Our target is a polymerase nucleotidyl transferase domain-containing protein from Streptomyces.

Target sequence: MRLSTSYLPEPDLATELLPPGRYAMSLEQMHDEFVASTGSAIRQAIWEEWTQHRAIVEAWTGEISRMWVGGSFVSRKPDPSDVDVTYLVRAEVFDRLDAEALSYLDDVTLRGWCVDHHMRVDALLLRLPKRVPVSQMVPSLLQPGEGDSYRDLGLYDEVWQCTKAHSVGELPGEMRRGYVEVRL

Starting minibinder: MTENDKKLKEEYRKKVEKYNKLIEKYPDPKSPEFNELAEEAVYGYMFLKDYINDAEDYGISIPEKLLFLLEELKKILAELRRKRYGKSSFI

Predicted structure:
């Protein structure tokens, strides 16, 4: 409660977006900031739909470690059309998923599936790298595939701080907005 | 459908075709070329999604085929993840 509104920086006046950065919030803080305080019935409905979607994803993964929430939902725009979420799943959890579970998770994160089930959620799934001591965070010491997992993590952190000002195929521009991280 | 919408549709249709062919050509997910493809696909998805979100937020109609191309980009992202971290639909 105390940290949700007083701790976030002022949005940019021209764009109504958070300044660049990854802002840690609890689900309660996020709800207070982007739903309850807004008085938006649309935001409340999207939140309830996202809650259902998260439960579906968690039922198949077993756990979700973190969520990154970006886009207009984490802005001062009055009525966003959906919520953009990336579900981050620990390596050990992700690596135990069989082909059936992965195929189902791919399906339920498609926009078409969410629309058919009346959920205004646009979701992505990202594998977190295995935790290692800092002294082992070098390419020659990482287990196969972990370097790629670290690279993907950095890429998605960069992407959620970019604005639509990027043209398709251009190099990443300056970070132009912030996003929210929810730790579960 | 506006001229901007037609231009975006054609651009993304060409990108989806290009990405699918590149994924088949570069089966080694550790190659620099595969990494470049993965990076380009994520930025392409994000830009198209932001364009679509902005239009929908302002009540502007988006052609169905542009929404279909967004879905195709998501499928490309899923396939890149599968090739990199293990379970291919072909194993």

Every structure and binding outcome here is a computer prediction, with nothing measured at the bench.

## Candidate 1

We begin with three swaps on the binder's second helix: E39K, Y45L and D57E. E39 rests against the target's L155, Y45 hydrogen-bonds to D122 and leans on L124, and D57 engages S72, S81 and K77.

The candidate is predicted to weaken binding sharply, and no reliable pose emerges. Leucine lacks tyrosine's hydroxyl, and glutamate may overshoot aspartate's partners, but we can't separate the effects.

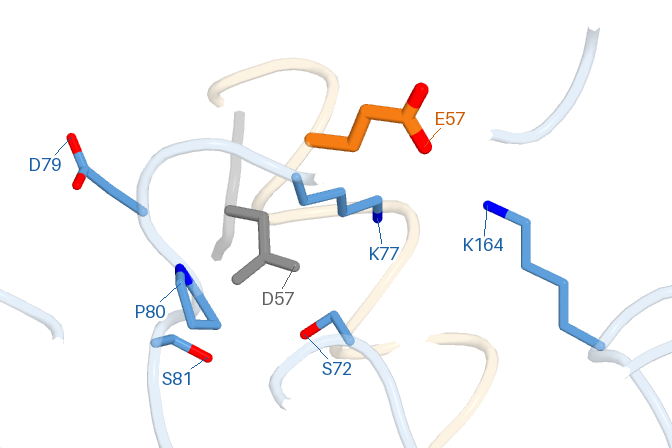
D57E is overlaid on the earlier pose near target S72, K77 and S81, with the old side chain gray, the new one orange and the target blue. Each close-up shows one of several predicted models, with close polar atoms joined by dashes; the text counts only contacts that most of the models share.

## Candidate 2

Back on the starting design, we try K49Y, K75F and R84Y. Binder K49 forms salt bridges with target D82, D84 and D122. On the third helix, K75 touches L110, and R84 pairs with D148 and D152.

The result is a large predicted loss, with uncertain placement. Removing positive charges from two acidic patches is a plausible cause.

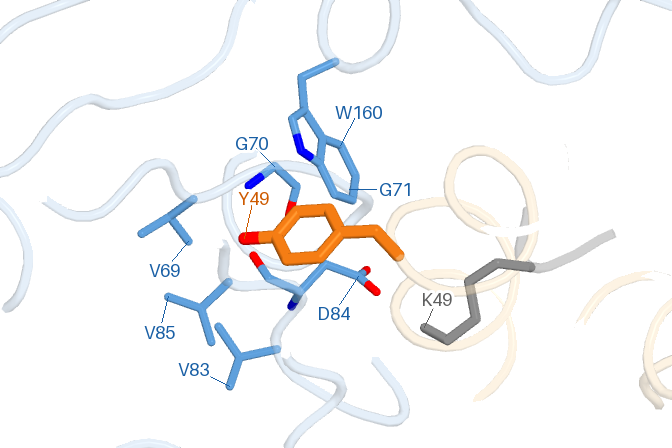
K49Y is overlaid on the earlier pose near target V83, D84 and W160.

## Candidate 3

Next come Y12F and Y45K. Y12, on the binder's first helix, touches target V168, while Y45 spans D122 and L124.

This pair is expected to hurt badly, and the complex is poorly defined. Lysine could in principle pair with D122, so perhaps the missing ring matters more than the added charge.

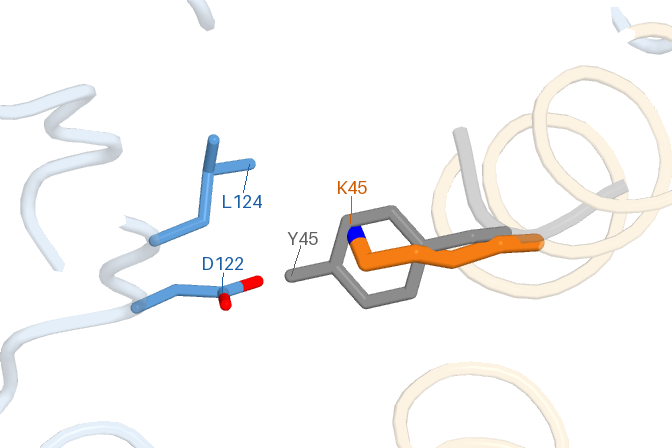
Y45K is shown with target D122 and L124.

## Candidate 4

Now consider K49T with K87E. K49 sits among the target's aspartates, and K87, in the binder's tail, touches L102 and the backbone of L97.

Predicted binding diminishes greatly, leaving no dependable pose. Threonine is short and neutral, so it probably can't stand in for lysine, though the tail's charge reversal may contribute.

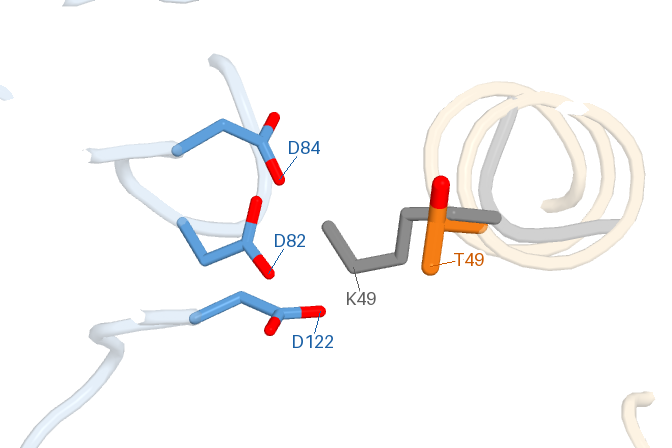
K49T is overlaid on the earlier pose beside target D82, D84 and D122.

## Candidate 5

Here we combine V42R, F47W and D54N. Binder V42 nestles against target L155, Y156 and V159, F47 lies along H166 to V168, and D54 pairs with K77 and K164.

The combination is predicted to be very harmful, and its docking is unresolved. A long, charged arginine likely fits valine's hydrophobic site poorly, and asparagine can't form salt bridges.

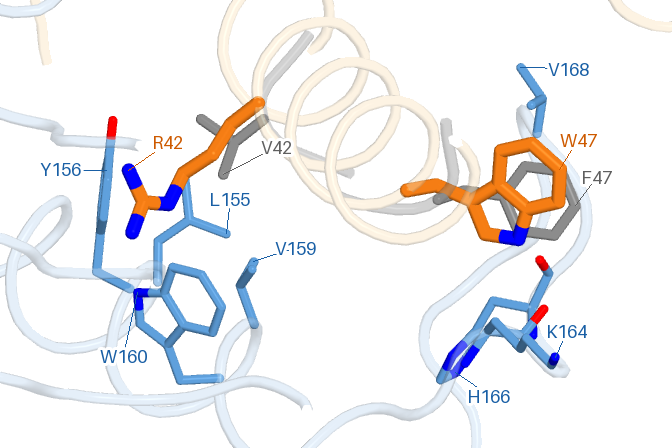
V42R and F47W are overlaid on the earlier pose near target L155, Y156, V159 and H166.

## Candidate 6

This candidate pairs F47L with K75F. Binder F47 meets the target's H166 to V168 stretch, and K75 meets L110.

We get a predicted loss, milder than the earlier ones, again without a trustworthy pose. Both new residues are hydrophobic, but their shapes may not suit these sites. The starting design is still the best design so far.

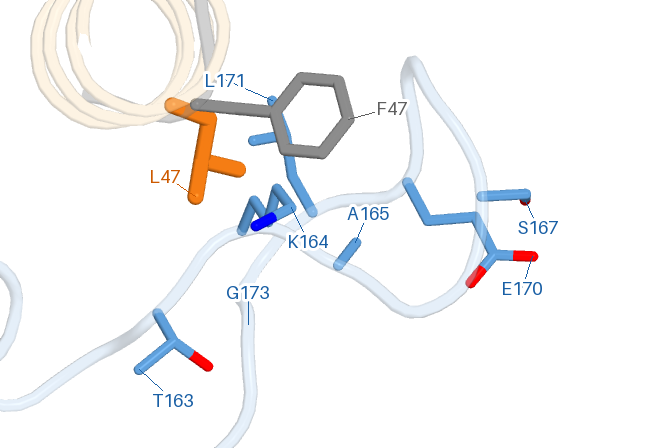
F47L is shown near target K164, A165 and S167.

## Candidate 7

Let's try Y43F, M46F and F47Y on the second helix. Y43 touches target L155, V159 and P172, M46 touches V159, and F47 lies along H166 to V168.

Together they are predicted to strengthen binding, and all three carry forward. F43 adds E158 to its contacts, F46 reaches L124 and W160, and Y47 only grazes K164. Elsewhere, binder Y45 leaves L124, and D50 and N53 lose hydrogen bonds to K164 and D84. Broader hydrophobic packing might outweigh those losses, but no swap is tested alone.

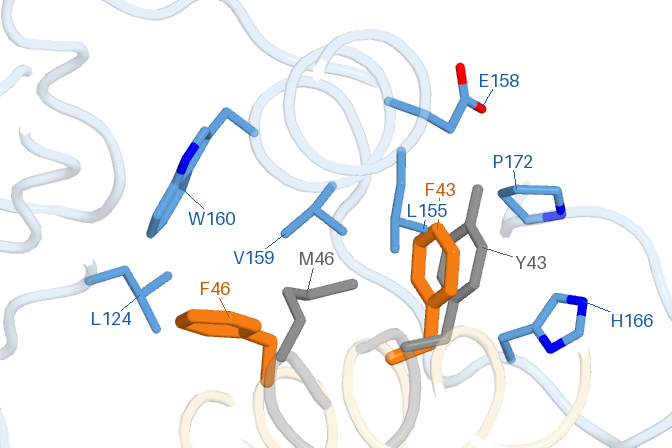
Y43F and M46F are shown with target L124, L155, E158, V159 and W160.

## Candidate 8

From that design, we make K30N, F43Y and F46M, the latter two restoring the original residues. Binder K30, in a loop, brushes target P144. F43 lies against L155, E158, V159 and P172, and F46 against L124, V159 and W160.

This is expected to help, and it becomes the best design so far. Y43 hydrogen-bonds to E158, M46 keeps V159 and W160, and N30 just skims D148. Binder N53, D57 and E71 pick up contacts with D84, S72 and L110, respectively.

So the phenylalanines aren't required. Only K30N and F47Y now differ from the start, and their faint contacts don't explain the improvement.

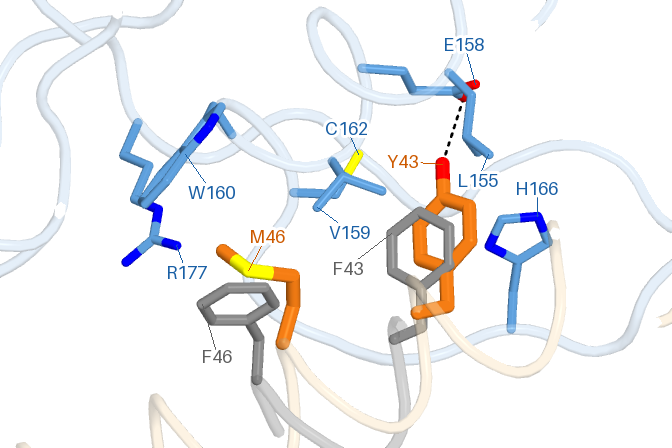
F43Y and F46M are shown with target L155, E158, V159 and W160.

## Candidate 9

Building on candidate 8, we test E39G and K49H. Binder E39 rests on target L155, and K49 bridges D82, D84 and D122.

The swaps are predicted to diminish binding severely, with no convincing pose. Histidine is shorter than lysine and mostly neutral, and glycine may loosen the helix.

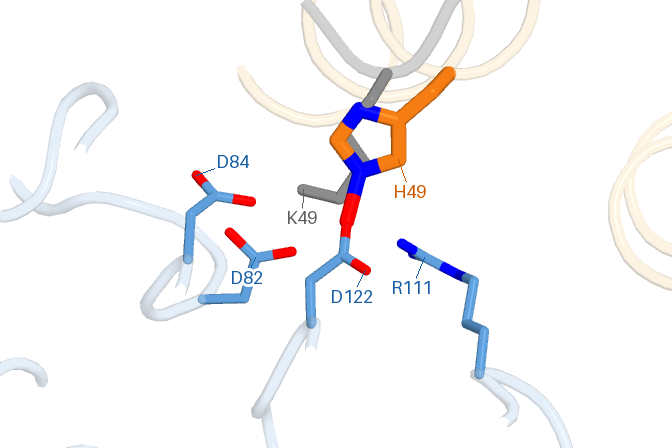
K49H is shown with target D82, D84, R111 and D122.

## Candidate 10

Now take Y43F, K49E and F90D. Binder Y43 hydrogen-bonds to target E158, K49 faces the aspartates, and F90, in the tail, has no lasting partner.

A steep predicted loss follows, and placement is uncertain. Y43F has already appeared in a predicted gain, so suspicion falls more on K49E, which would put an acid among acids.

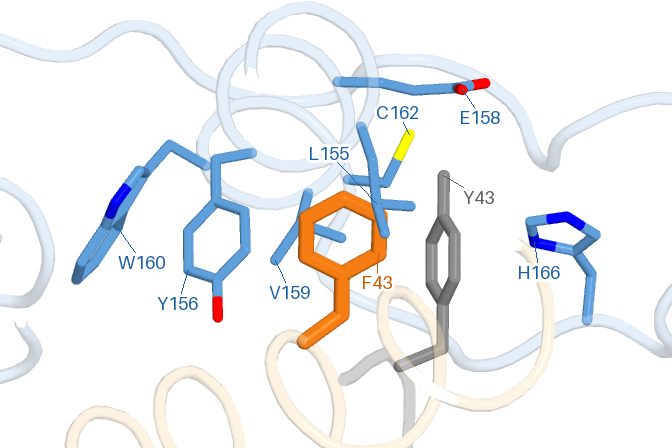
Y43F is overlaid on the earlier pose near target L155, E158 and V159.

## Candidate 11

The swaps here are D57K, K74L and R81H. Binder D57 binds target S72, S81 and K77. K74 pairs with D122, touches L110 and hydrogen-bonds to the backbone of T109 and A123. R81 pairs with D106 and lies against F94 and L125.

They are expected to hurt considerably, and no firm pose results. Each probably sacrifices a salt bridge, and K57 could repel the target's K77.

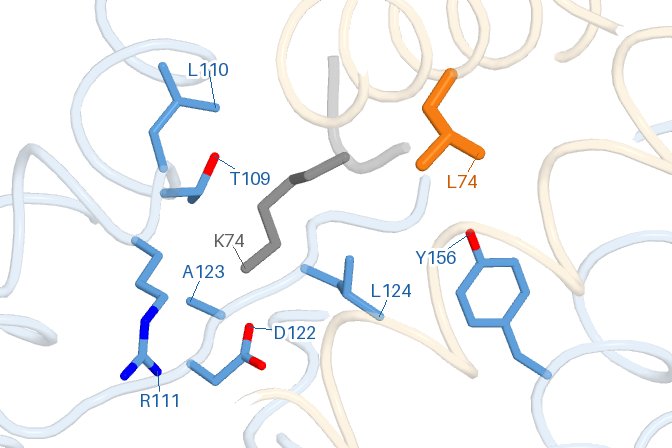
K74L is overlaid on the earlier pose near target T109, L110, D122 and A123.

## Candidate 12

We revisit Y45K, now with E71K. Binder Y45 contacts target D122 and L124, while E71 lies against L110 and R111 and hydrogen-bonds to the backbone of R111 and G112.

Binding is predicted to weaken greatly, with the arrangement unresolved. Besides the lost ring, lysine at 71 can't accept hydrogen bonds from backbone amides, which may add to the damage.

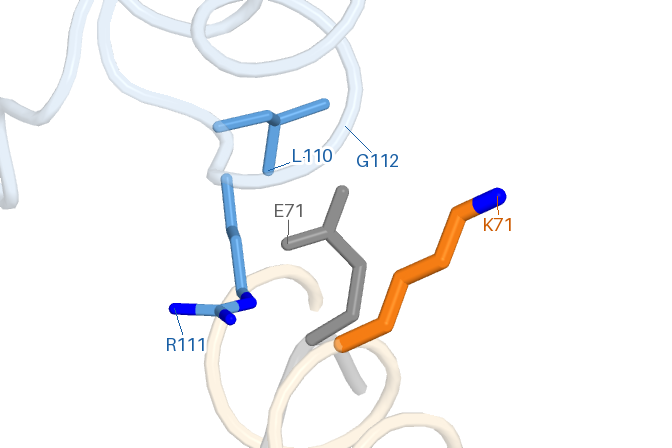
E71K is overlaid on the earlier pose beside target L110, R111 and G112.

## Candidate 13

Next are N30E, E71M and K75R. Binder N30 skims target D148, E71 holds the L110 to G112 segment, and K75 touches L110.

The set is predicted to be strongly harmful. R75 still reaches L110, but E30 and M71 have no stable contacts, and binder V42 loses V159. Methionine, like lysine, lacks the carboxylate that seems to anchor position 71.

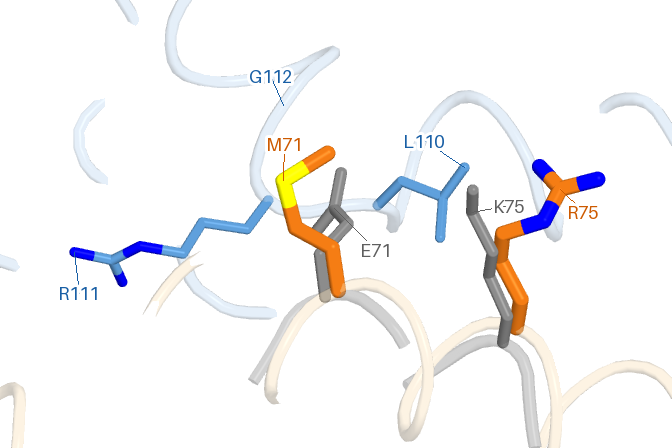
E71M and K75R are shown with target L110, R111 and G112.

## Candidate 14

Consider Y45M, L70W and F90N. Binder Y45 sits at target D122 and L124, L70 grazes R111, and F90 has no regular contact.

This is a large predicted loss, without a credible pose. Methionine could supply packing but not tyrosine's hydroxyl, and tryptophan may crowd position 70. Candidate 8 remains the best design so far.

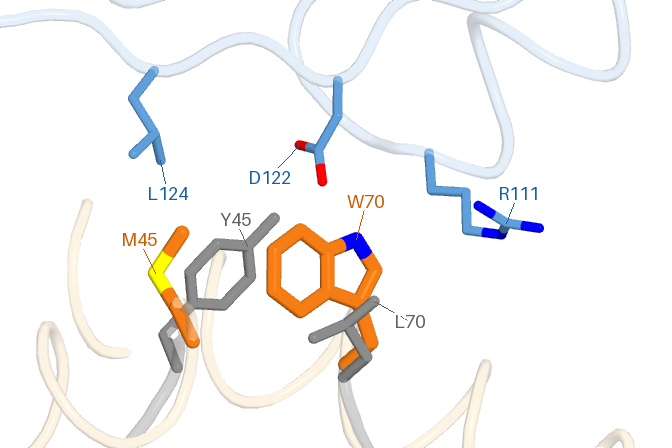
Y45M and L70W are overlaid on the earlier pose near target R111, D122 and L124.

## Candidate 15

We turn to K9L on the binder's first helix and K65E on its third. Neither lysine makes steady contact with the target.

The pair is predicted to boost binding, and we keep both swaps. The new residues also lack steady contacts, so the interface offers no direct explanation. An effect on the binder's fold or overall charge is possible.

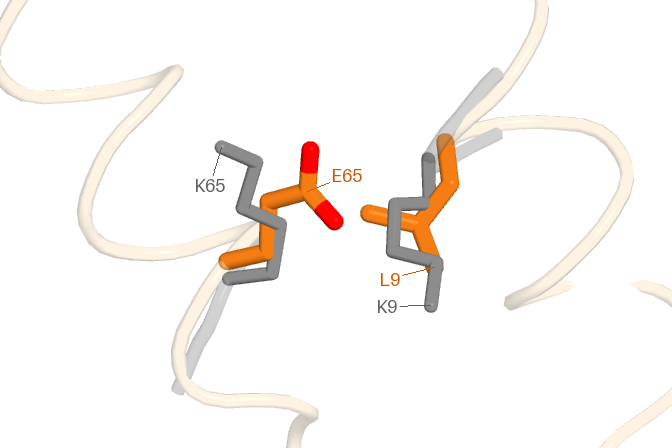
K9L and K65E are shown, with no target residue close enough to draw.

## What this target wants

The best design overall is candidate 15, which carries K9L, K30N, F47Y and K65E. Its interface is confidently modelled, and its predicted binding is far better than the start's.

Final sequence: MTENDKKLLEEYRKKVEKYNKLIEKYPDPNSPEFNELAEEAVYGYMYLKDYINDAEDYGISIPEELLFLLEELKKILAELRRKRYGKSSFI

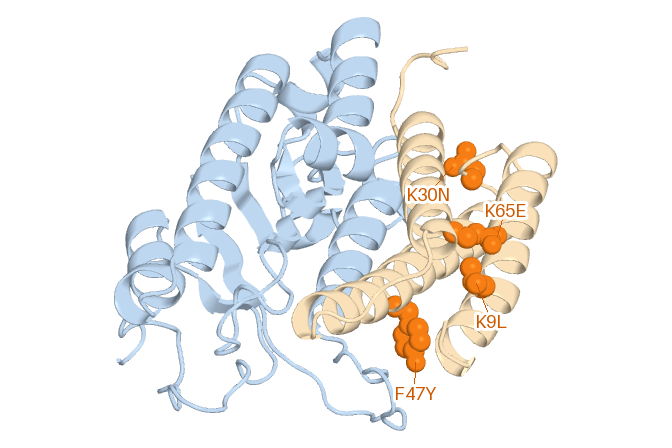
The final complex shows the target in pale blue, the binder in pale orange and the changed side chains as orange spheres.

The predictions favor keeping the charge pattern of the binder's second and third helices. That means lysines at 49 and 74 for the target's D84 and D122, arginines at 81 and 82 for D106, and arginine at 84 for D148 and D152. Aspartates at 54 and 57 meet K77, and glutamate at 71 holds the backbone of R111 and G112.

They also favor hydrophobic side chains at binder positions 42, 43 and 46, against target L155, V159 and W160, with some latitude at 43 and 46. Tyrosines at 45 and 85 combine packing with hydrogen bonds, to D122 and D152 respectively.

They argue against removing or reversing the paired charges, or replacing Y45. Every candidate that alters 45, 49, 57 or 71 is a large predicted loss, although each carries other swaps too. The changes that survive all lie at the edge of the interface or away from it, leaving the central side chains as they began.